The starting design is a 76-residue minibinder that lays two helices against phosphoglucomutase-2 from Perkinsus olseni.

Target sequence: MVGYFAQHNGYFISLDPKVTKQVFDDFRNGGEYKHQLGASKIAGIRDVTLGYDSRTADKKSALPQTPSDQMITLYFENKATVTIRGSGTEPKVKYYCEASDEKGIKEARQRLEGVVKDVIDYFLQPGRYNLTSR

Starting binder: NEEEQKINISPAELKKMLKLLKEFLKMQKERFMKLIKKSKKEGKSEEEVIKAVMKFLEEFKQNFRQFFMLFGYDPQ

Co-folded model of the target and the binder:
């Protein structure tokens, strides 16, 4: 890959695993999935928990299905990628955000800035689900 | 920036990871075989087959990276 790579990882405290599941199920929207988070438009979705991938012809994920583990990867139209995962052993919901840009590290970070905020505000929804930032 | 990577995994978590890794590798093998079969059916040139294999390998690298995120390993 040619260019500059930027990364932003973090987590929220989620004390109740049922709440963590609700966070992910809200995004799943009964199987329709959300296609946008705030201003950030989603081009692809890989749901490892359910074995779904919108980007493949058969809609199957190339990763093994893990029904007991929450993990969704979002591929945004601006080429940023965000993986959100819950933990069965820690009271945390983690997010891993990355992007690249040929022009520079500042441009790569700018791609991430809006996406990170939108994932926090519209996927995780810490005010709605009482998640605590660190 | 980051400390050197250390492996902190319980025996039970290691067993789960190895079981899922076996399944992952089986899935990638099946995907590769489908790619080769489709290329033959479509009559792709040697150059076209090589490009398809290179694309598959790039996808494999990304899939492998995400597989380890399930077990808490940060992507780099």
């Amino acid at each position: 890959m040619v260019g500059y790579f930027a990364q932003h990882n973090g987590y929220f405290i989620s004390l109740d695993p049922k709440v963590t599941k609700q966070v992910f199920d809200d995004f799943r929207n009964g199987g329709e999935y959300k296609h946008q988070l705030g201003a950030s438009k989603i081009a692809g979705i890989r749901d490892v928990t359910l074995g779904y991938d919108s980007r493949t012809a058969d809609k199957k994920s190339a990763l093994p299905q893990t029904p007991s583990d929450q993990m969704i990867t979002l591929y945004f139209e601006n080429k940023a990628t965000v993986t959100i995962r819950g933990s069965g052993t820690e009271p945390k919901v983690k997010y891993y955000c990355e992007a690249s840009d040929e022009k520079g590290i500042k441009e790569a970070r700018q791609r991430l800035e809006g996406v990170v905020k939108d994932v926090i505000d519209y996927f995780l929804q810490p005010g709605r689900y009482n998640l605590t930032s660190r | 920036n980051e400390e050197e990577q250390k492996i902190n995994i319980s025996p039970a978590e290691l067993k789960k990871m190895l079981k899922l890794l076996k399944e992952f590798l089986k899935m990638q093998k099946e995907r590769f075989m489908k790619l080769i079969k489709k290329s033959k059916k479509e009559g792709k040139s040697e150059e076209e087959v090589i490009k398809a294999v290179m694309k598959f390998l790039e996808e494999f690298k990304q899939n492998f990276r995400q597989f380890f995120m399930l077990f808490g390993y940060d992507p780099q």

Helix 1 follows a target loop. Binder L20, E23, F24, M27 and R31 rest along target A62, L63, P64 and T66, while binder Q28 hydrogen-bonds to the A62 backbone and K16 pairs with target D69. Helix 2 faces the target's strands, where binder N63 and Q66 hydrogen-bond to R46, R65 pairs with E98, and M69 and L70 make nonpolar contacts. Every structure and outcome here comes from computation, not from an assay.

## Variant 1: I50E/D74E

The I50E/D74E variant is predicted to bind more strongly than the starting design. Binder D74 only grazes target N9 and Y96, whereas the longer E74 lies against Y96. Position 50 has no stable target contact either way. Extra reach is a plausible explanation, though the substitutions are not separated. Both carry forward.

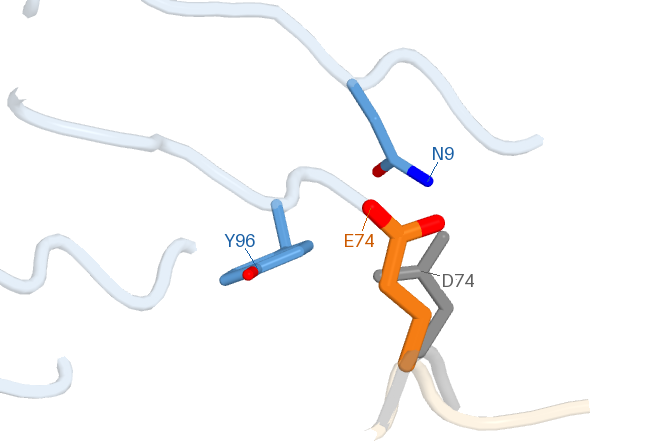
D74E near target N9 and Y96, with the old side chain gray, the new one orange and target residues blue. In every panel, a dashed line is a polar contact in that particular model; some don't hold up in repeat predictions, and the text doesn't count them.

## Variant 2: M69V/E74L

The predicted effect of M69V/E74L on binding is strongly detrimental. Binder V69 still touches target T83 but loses methionine's backbone hydrogen bond to R85, and L74 leaves Y96. The binder shifts, breaking Q66's hydrogen bonds to target R46 and Y75. Short, branched valine may seat this helix poorly, but either substitution could be responsible.

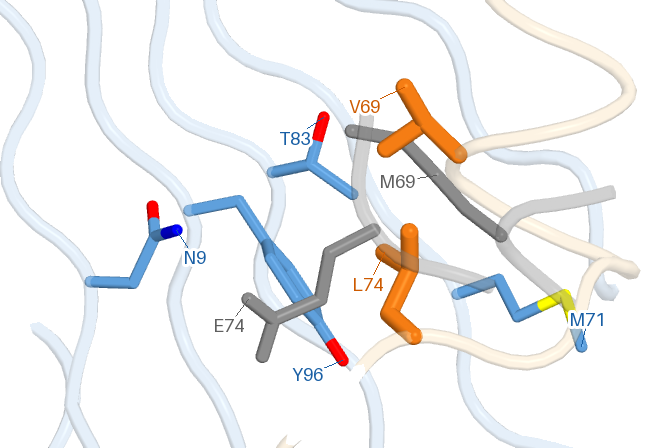
M69V/E74L with target N9, M71, T83 and Y96.

## Variant 3: E23L/N63V

Modelling suggests that E23L/N63V greatly hinders recognition of the target. Binder L23 rests on target P64, as glutamate does. V63 keeps asparagine's contact with target L63 and adds A62, but its side chain cannot hydrogen-bond to R46. That missing bond is the likeliest cost.

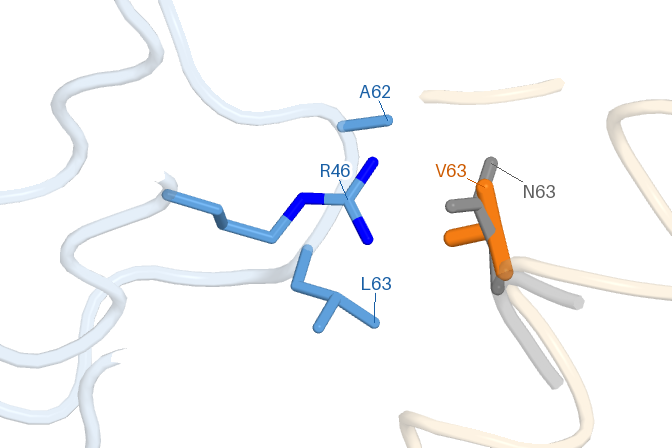
N63V beside target R46, A62 and L63.

## Variant 4: I9L/F68L

With I9L/F68L, the binder is expected to grip more tightly than the best design so far. Neither position holds a stable target contact, before or after. Elsewhere, binder E74 gains a salt bridge to target K94 and P75 a backbone hydrogen bond to N9, while L70 loses its backbone bond to R85. The benefit is presumably indirect, perhaps through how the binder's end settles. Both substitutions are kept.

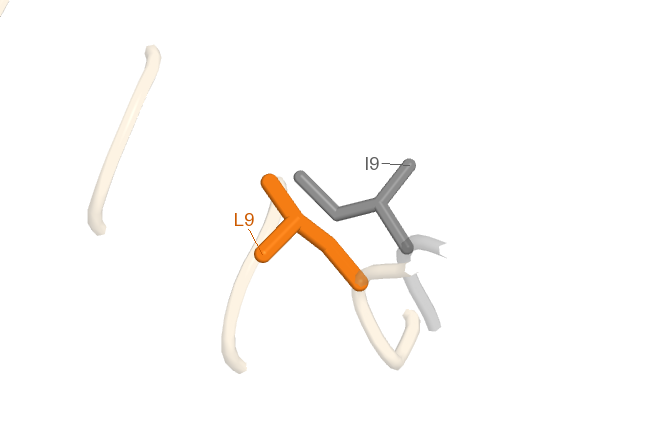
I9L, with no target residue close enough to be drawn.

## Variant 5: E13G/Q66F

For E13G/Q66F, predicted affinity declines sharply. Binder Q66 hydrogen-bonds to target R46 and Y75 and leans on T73. Phenylalanine contacts M71 and T73 but has no amide to make those bonds, which probably hurts. G13 gives up only a glancing touch with target T89, although glycine may also loosen helix 1.

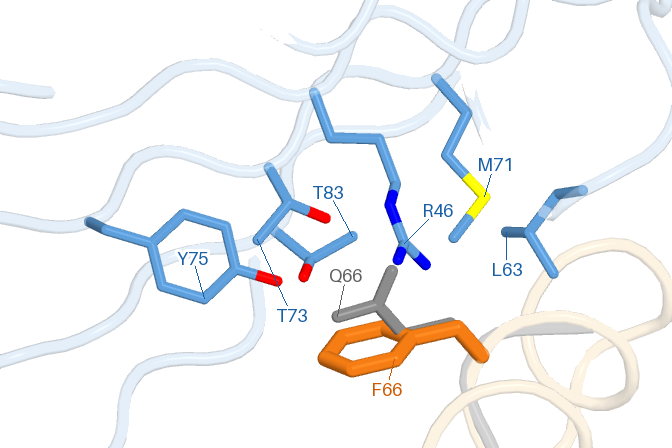
Q66F among target R46, M71, T73 and Y75.

## Variant 6: E23Q/L57G

The computed binding of E23Q/L57G is on par with that of the best design so far, which stays in place. Binder Q23 covers target P64 as the similarly shaped glutamate does, and position 57 has no lasting target contact as either residue.

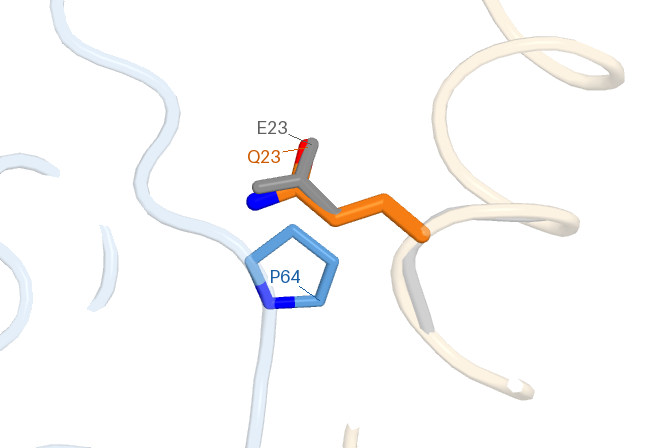
E23Q against target P64.

## Variant 7: E23Q/K34N

The modelled effect of E23Q/K34N is neutral, and it is not adopted. Binder Q23 again retains the contact with target P64, which suggests that the charge is dispensable. Neither lysine nor asparagine at binder position 34 engages the target.

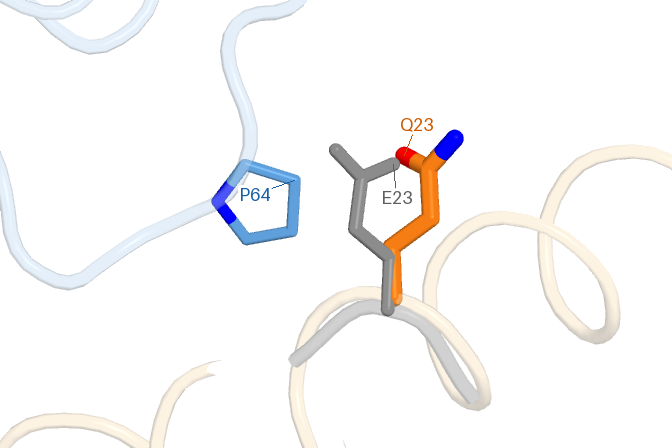
E23Q next to target P64.

## Variant 8: E4V/E23Q

The model suggests that E4V/E23Q leaves recognition essentially unchanged, so the design stays as it is. Binder position 4 lies in the opening loop, without a steady hold on the target before or after, and Q23 preserves the packing on target P64.

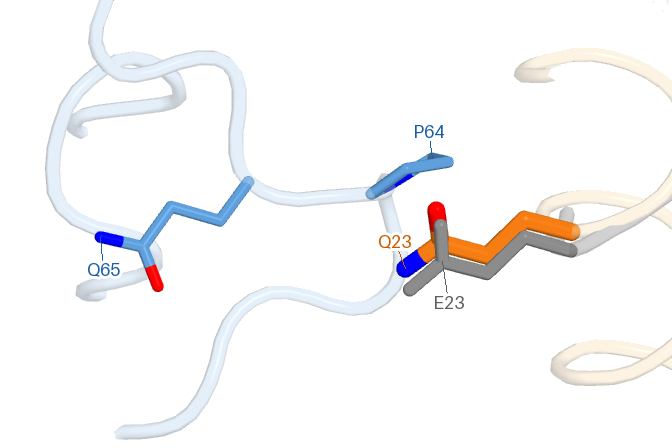
E23Q near target P64 and Q65.

## Variant 9: E23G/Q28E

Once E23G/Q28E is made, the binder is predicted to grip far more loosely than the best design so far. G23 has no side chain to cover target P64. E28 loses glutamine's hydrogen bond to the A62 backbone, plausibly because a carboxylate cannot donate one. Binder M27 also slips off target L63 and P64, so the pair seems to unsettle helix 1.

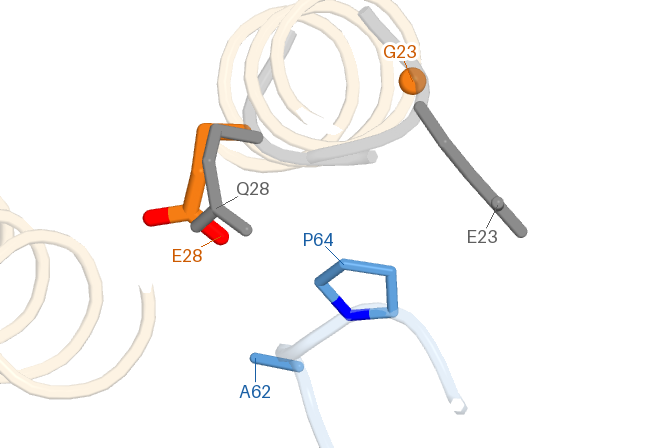
E23G/Q28E beside target A62 and P64.

## Variant 10: K19R/E23Q

For K19R/E23Q, predicted affinity holds steady, and neither substitution is retained. Binder position 19 stays positively charged and without a stable target partner, while Q23 once more sits on target P64.

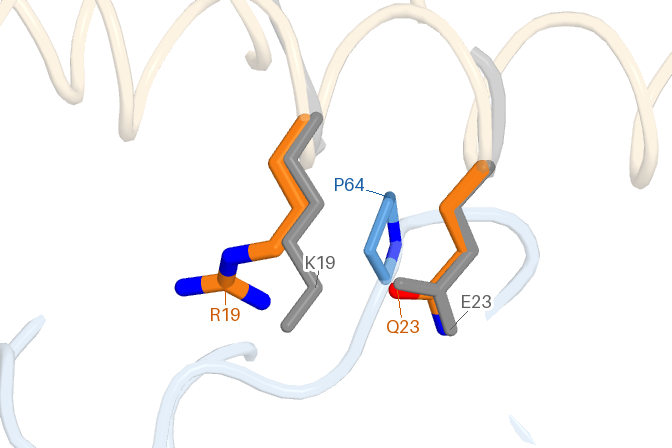
K19R/E23Q with target P64.

## Variant 11: M27V/Q76T

The M27V/Q76T variant is computed to bind more weakly than the best design so far. Binder M27 spans target A62, L63 and P64, but the shorter valine reaches only A62. T76 merely brushes target Q7, losing the backbone hydrogen bond made by Q76. Either loss could account for the decline.

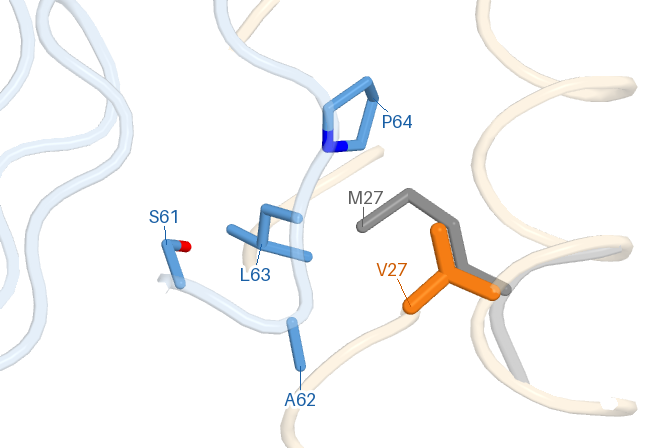
M27V along target S61, A62, L63 and P64.

## Variant 12: E4V/R65K

The predicted effect of E4V/R65K is neutral, so it is set aside. Binder K65 keeps arginine's salt bridge to target E98, suggesting that either long, positive side chain serves. Position 4 again makes no stable target contact.

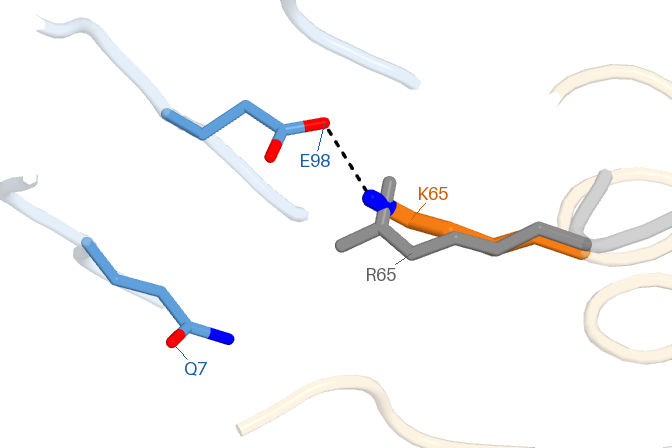
R65K near target Q7 and E98.

## Variant 13: M27W/M69L

Modelling indicates that M27W/M69L severely hinders recognition. Binder W27 still covers target A62, L63 and P64, and L69 keeps methionine's contacts with T83 and R85 while adding Y96. These local contacts do not explain the drop. However, the hydrogen bonds from binder Q28 to target A62 and from P75 to N9 disappear, so the new shapes may displace their neighbours.

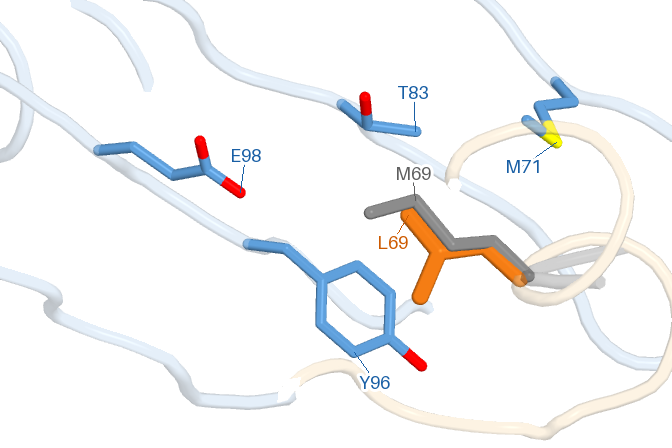
M69L among target M71, T83, Y96 and E98.

## Variant 14: F24Y/P75K

With F24Y/P75K, the binder is expected to hold the target more loosely than the best design so far. Y24 rests on target L63 and P64 just as phenylalanine does. K75 loses both proline's packing on target Y96 and its backbone bond to N9. Proline's rigidity may position this loop, although a cost from the tyrosine hydroxyl cannot be excluded.

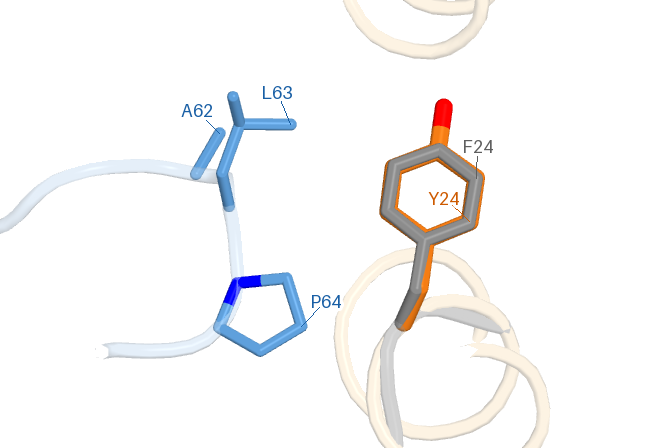
F24Y against target A62, L63 and P64.

## Variant 15: N63P/E74F

For N63P/E74F, computed affinity falls steeply. Binder P63 loses the hydrogen bond to target R46, barely reaches L63, and may distort helix 2. F74 spreads over target R85, K94, Y95 and Y96 but forfeits the salt bridge to K94. Broader packing evidently does not make up for the pair's costs.

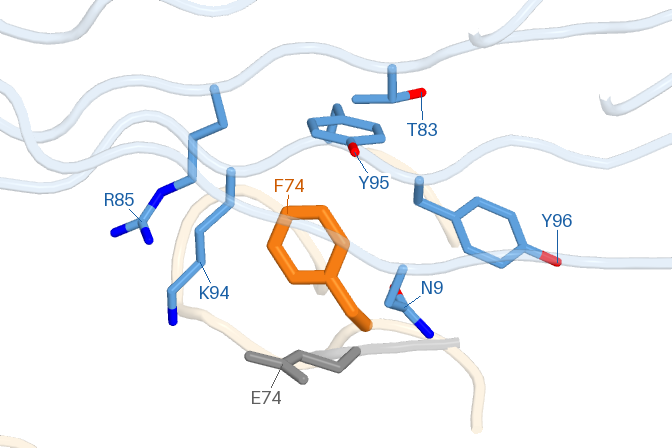
E74F among target R85, K94, Y95 and Y96.

## Variant 16: G72M/E74N

The predicted binding of G72M/E74N is weaker than that of the best design so far. Shorter and uncharged, binder N74 loses the salt bridge to target K94 and only skims N9 and Y96. Binder P75 lets go of those two residues as well. M72 loses glycine's faint contact with target R85 and may restrict the turn, so both substitutions could contribute.

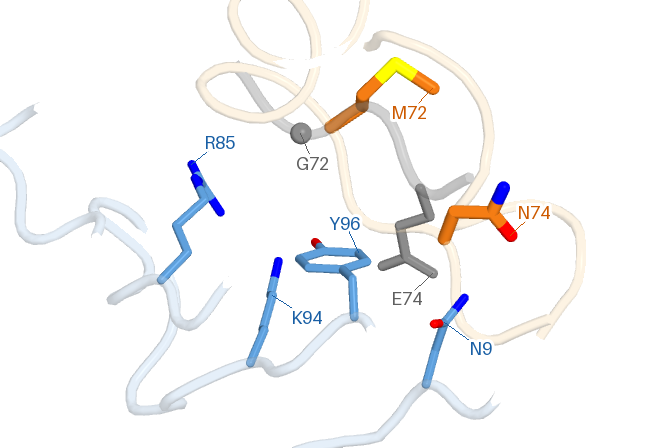
G72M/E74N near target N9, R85, K94 and Y96.

## Variant 17: Q28E/R31M

The modelled effect of Q28E/R31M is detrimental. Binder E28 again fails to hydrogen-bond to the target A62 backbone, and M31 only grazes A62, where arginine lies against it. Together they appear to loosen this end of the interface.

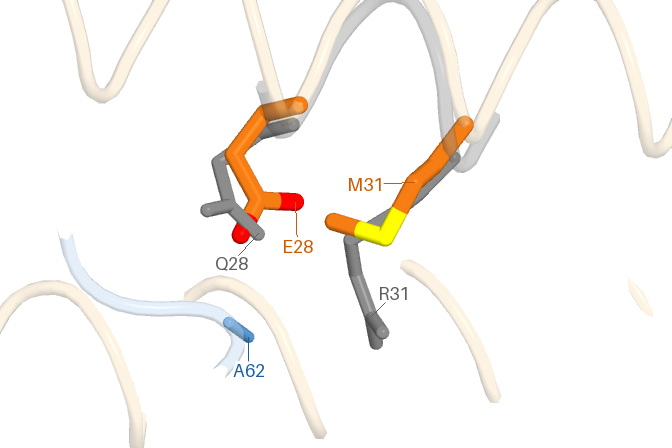
Q28E/R31M beside target A62.

## What this target wants

The best design overall is variant 4, which carries I9L/I50E/F68L/D74E. It is predicted to bind better than the starting design, with a confidently modelled interface.

Final binder: NEEEQKINLSPAELKKMLKLLKEFLKMQKERFMKLIKKSKKEGKSEEEVEKAVMKFLEEFKQNFRQFLMLFGYEPQ

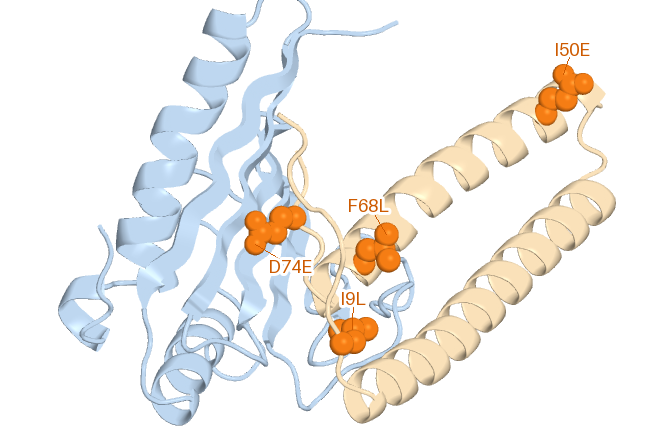
The final complex, with the target pale blue, the binder pale orange and side chains that differ from the start as orange spheres.

Because substitutions come in pairs, preferences at single positions are inferences. Along the target's A62–P64 loop, the predictions favor binder M27 for its flexible nonpolar reach, Q28 as a hydrogen-bond donor, and F24 and R31 for packing. Glutamate and glutamine serve equally at position 23. Binder K16, L20 and L70 meet the target around T66–M71, but are never varied.

On the target's strands, the predictions favor amides at binder positions 63 and 66 facing R46, arginine or lysine at 65 opposite E98, and methionine at 69 over T83. In the binder's closing loop, they favor the length and negative charge of E74 beside target K94 and Y96, with P75 and Q76 making backbone bonds to N9 and Q7. The leucines at 9 and 68 appear, as a pair, to help without steady contact of their own.

The predictions argue against trading these polar contacts for hydrophobic ones, placing glycine or proline at contact positions in the helices, putting a carboxylate at 28, and replacing the methionines at 27 and 69 with branched or bulkier residues.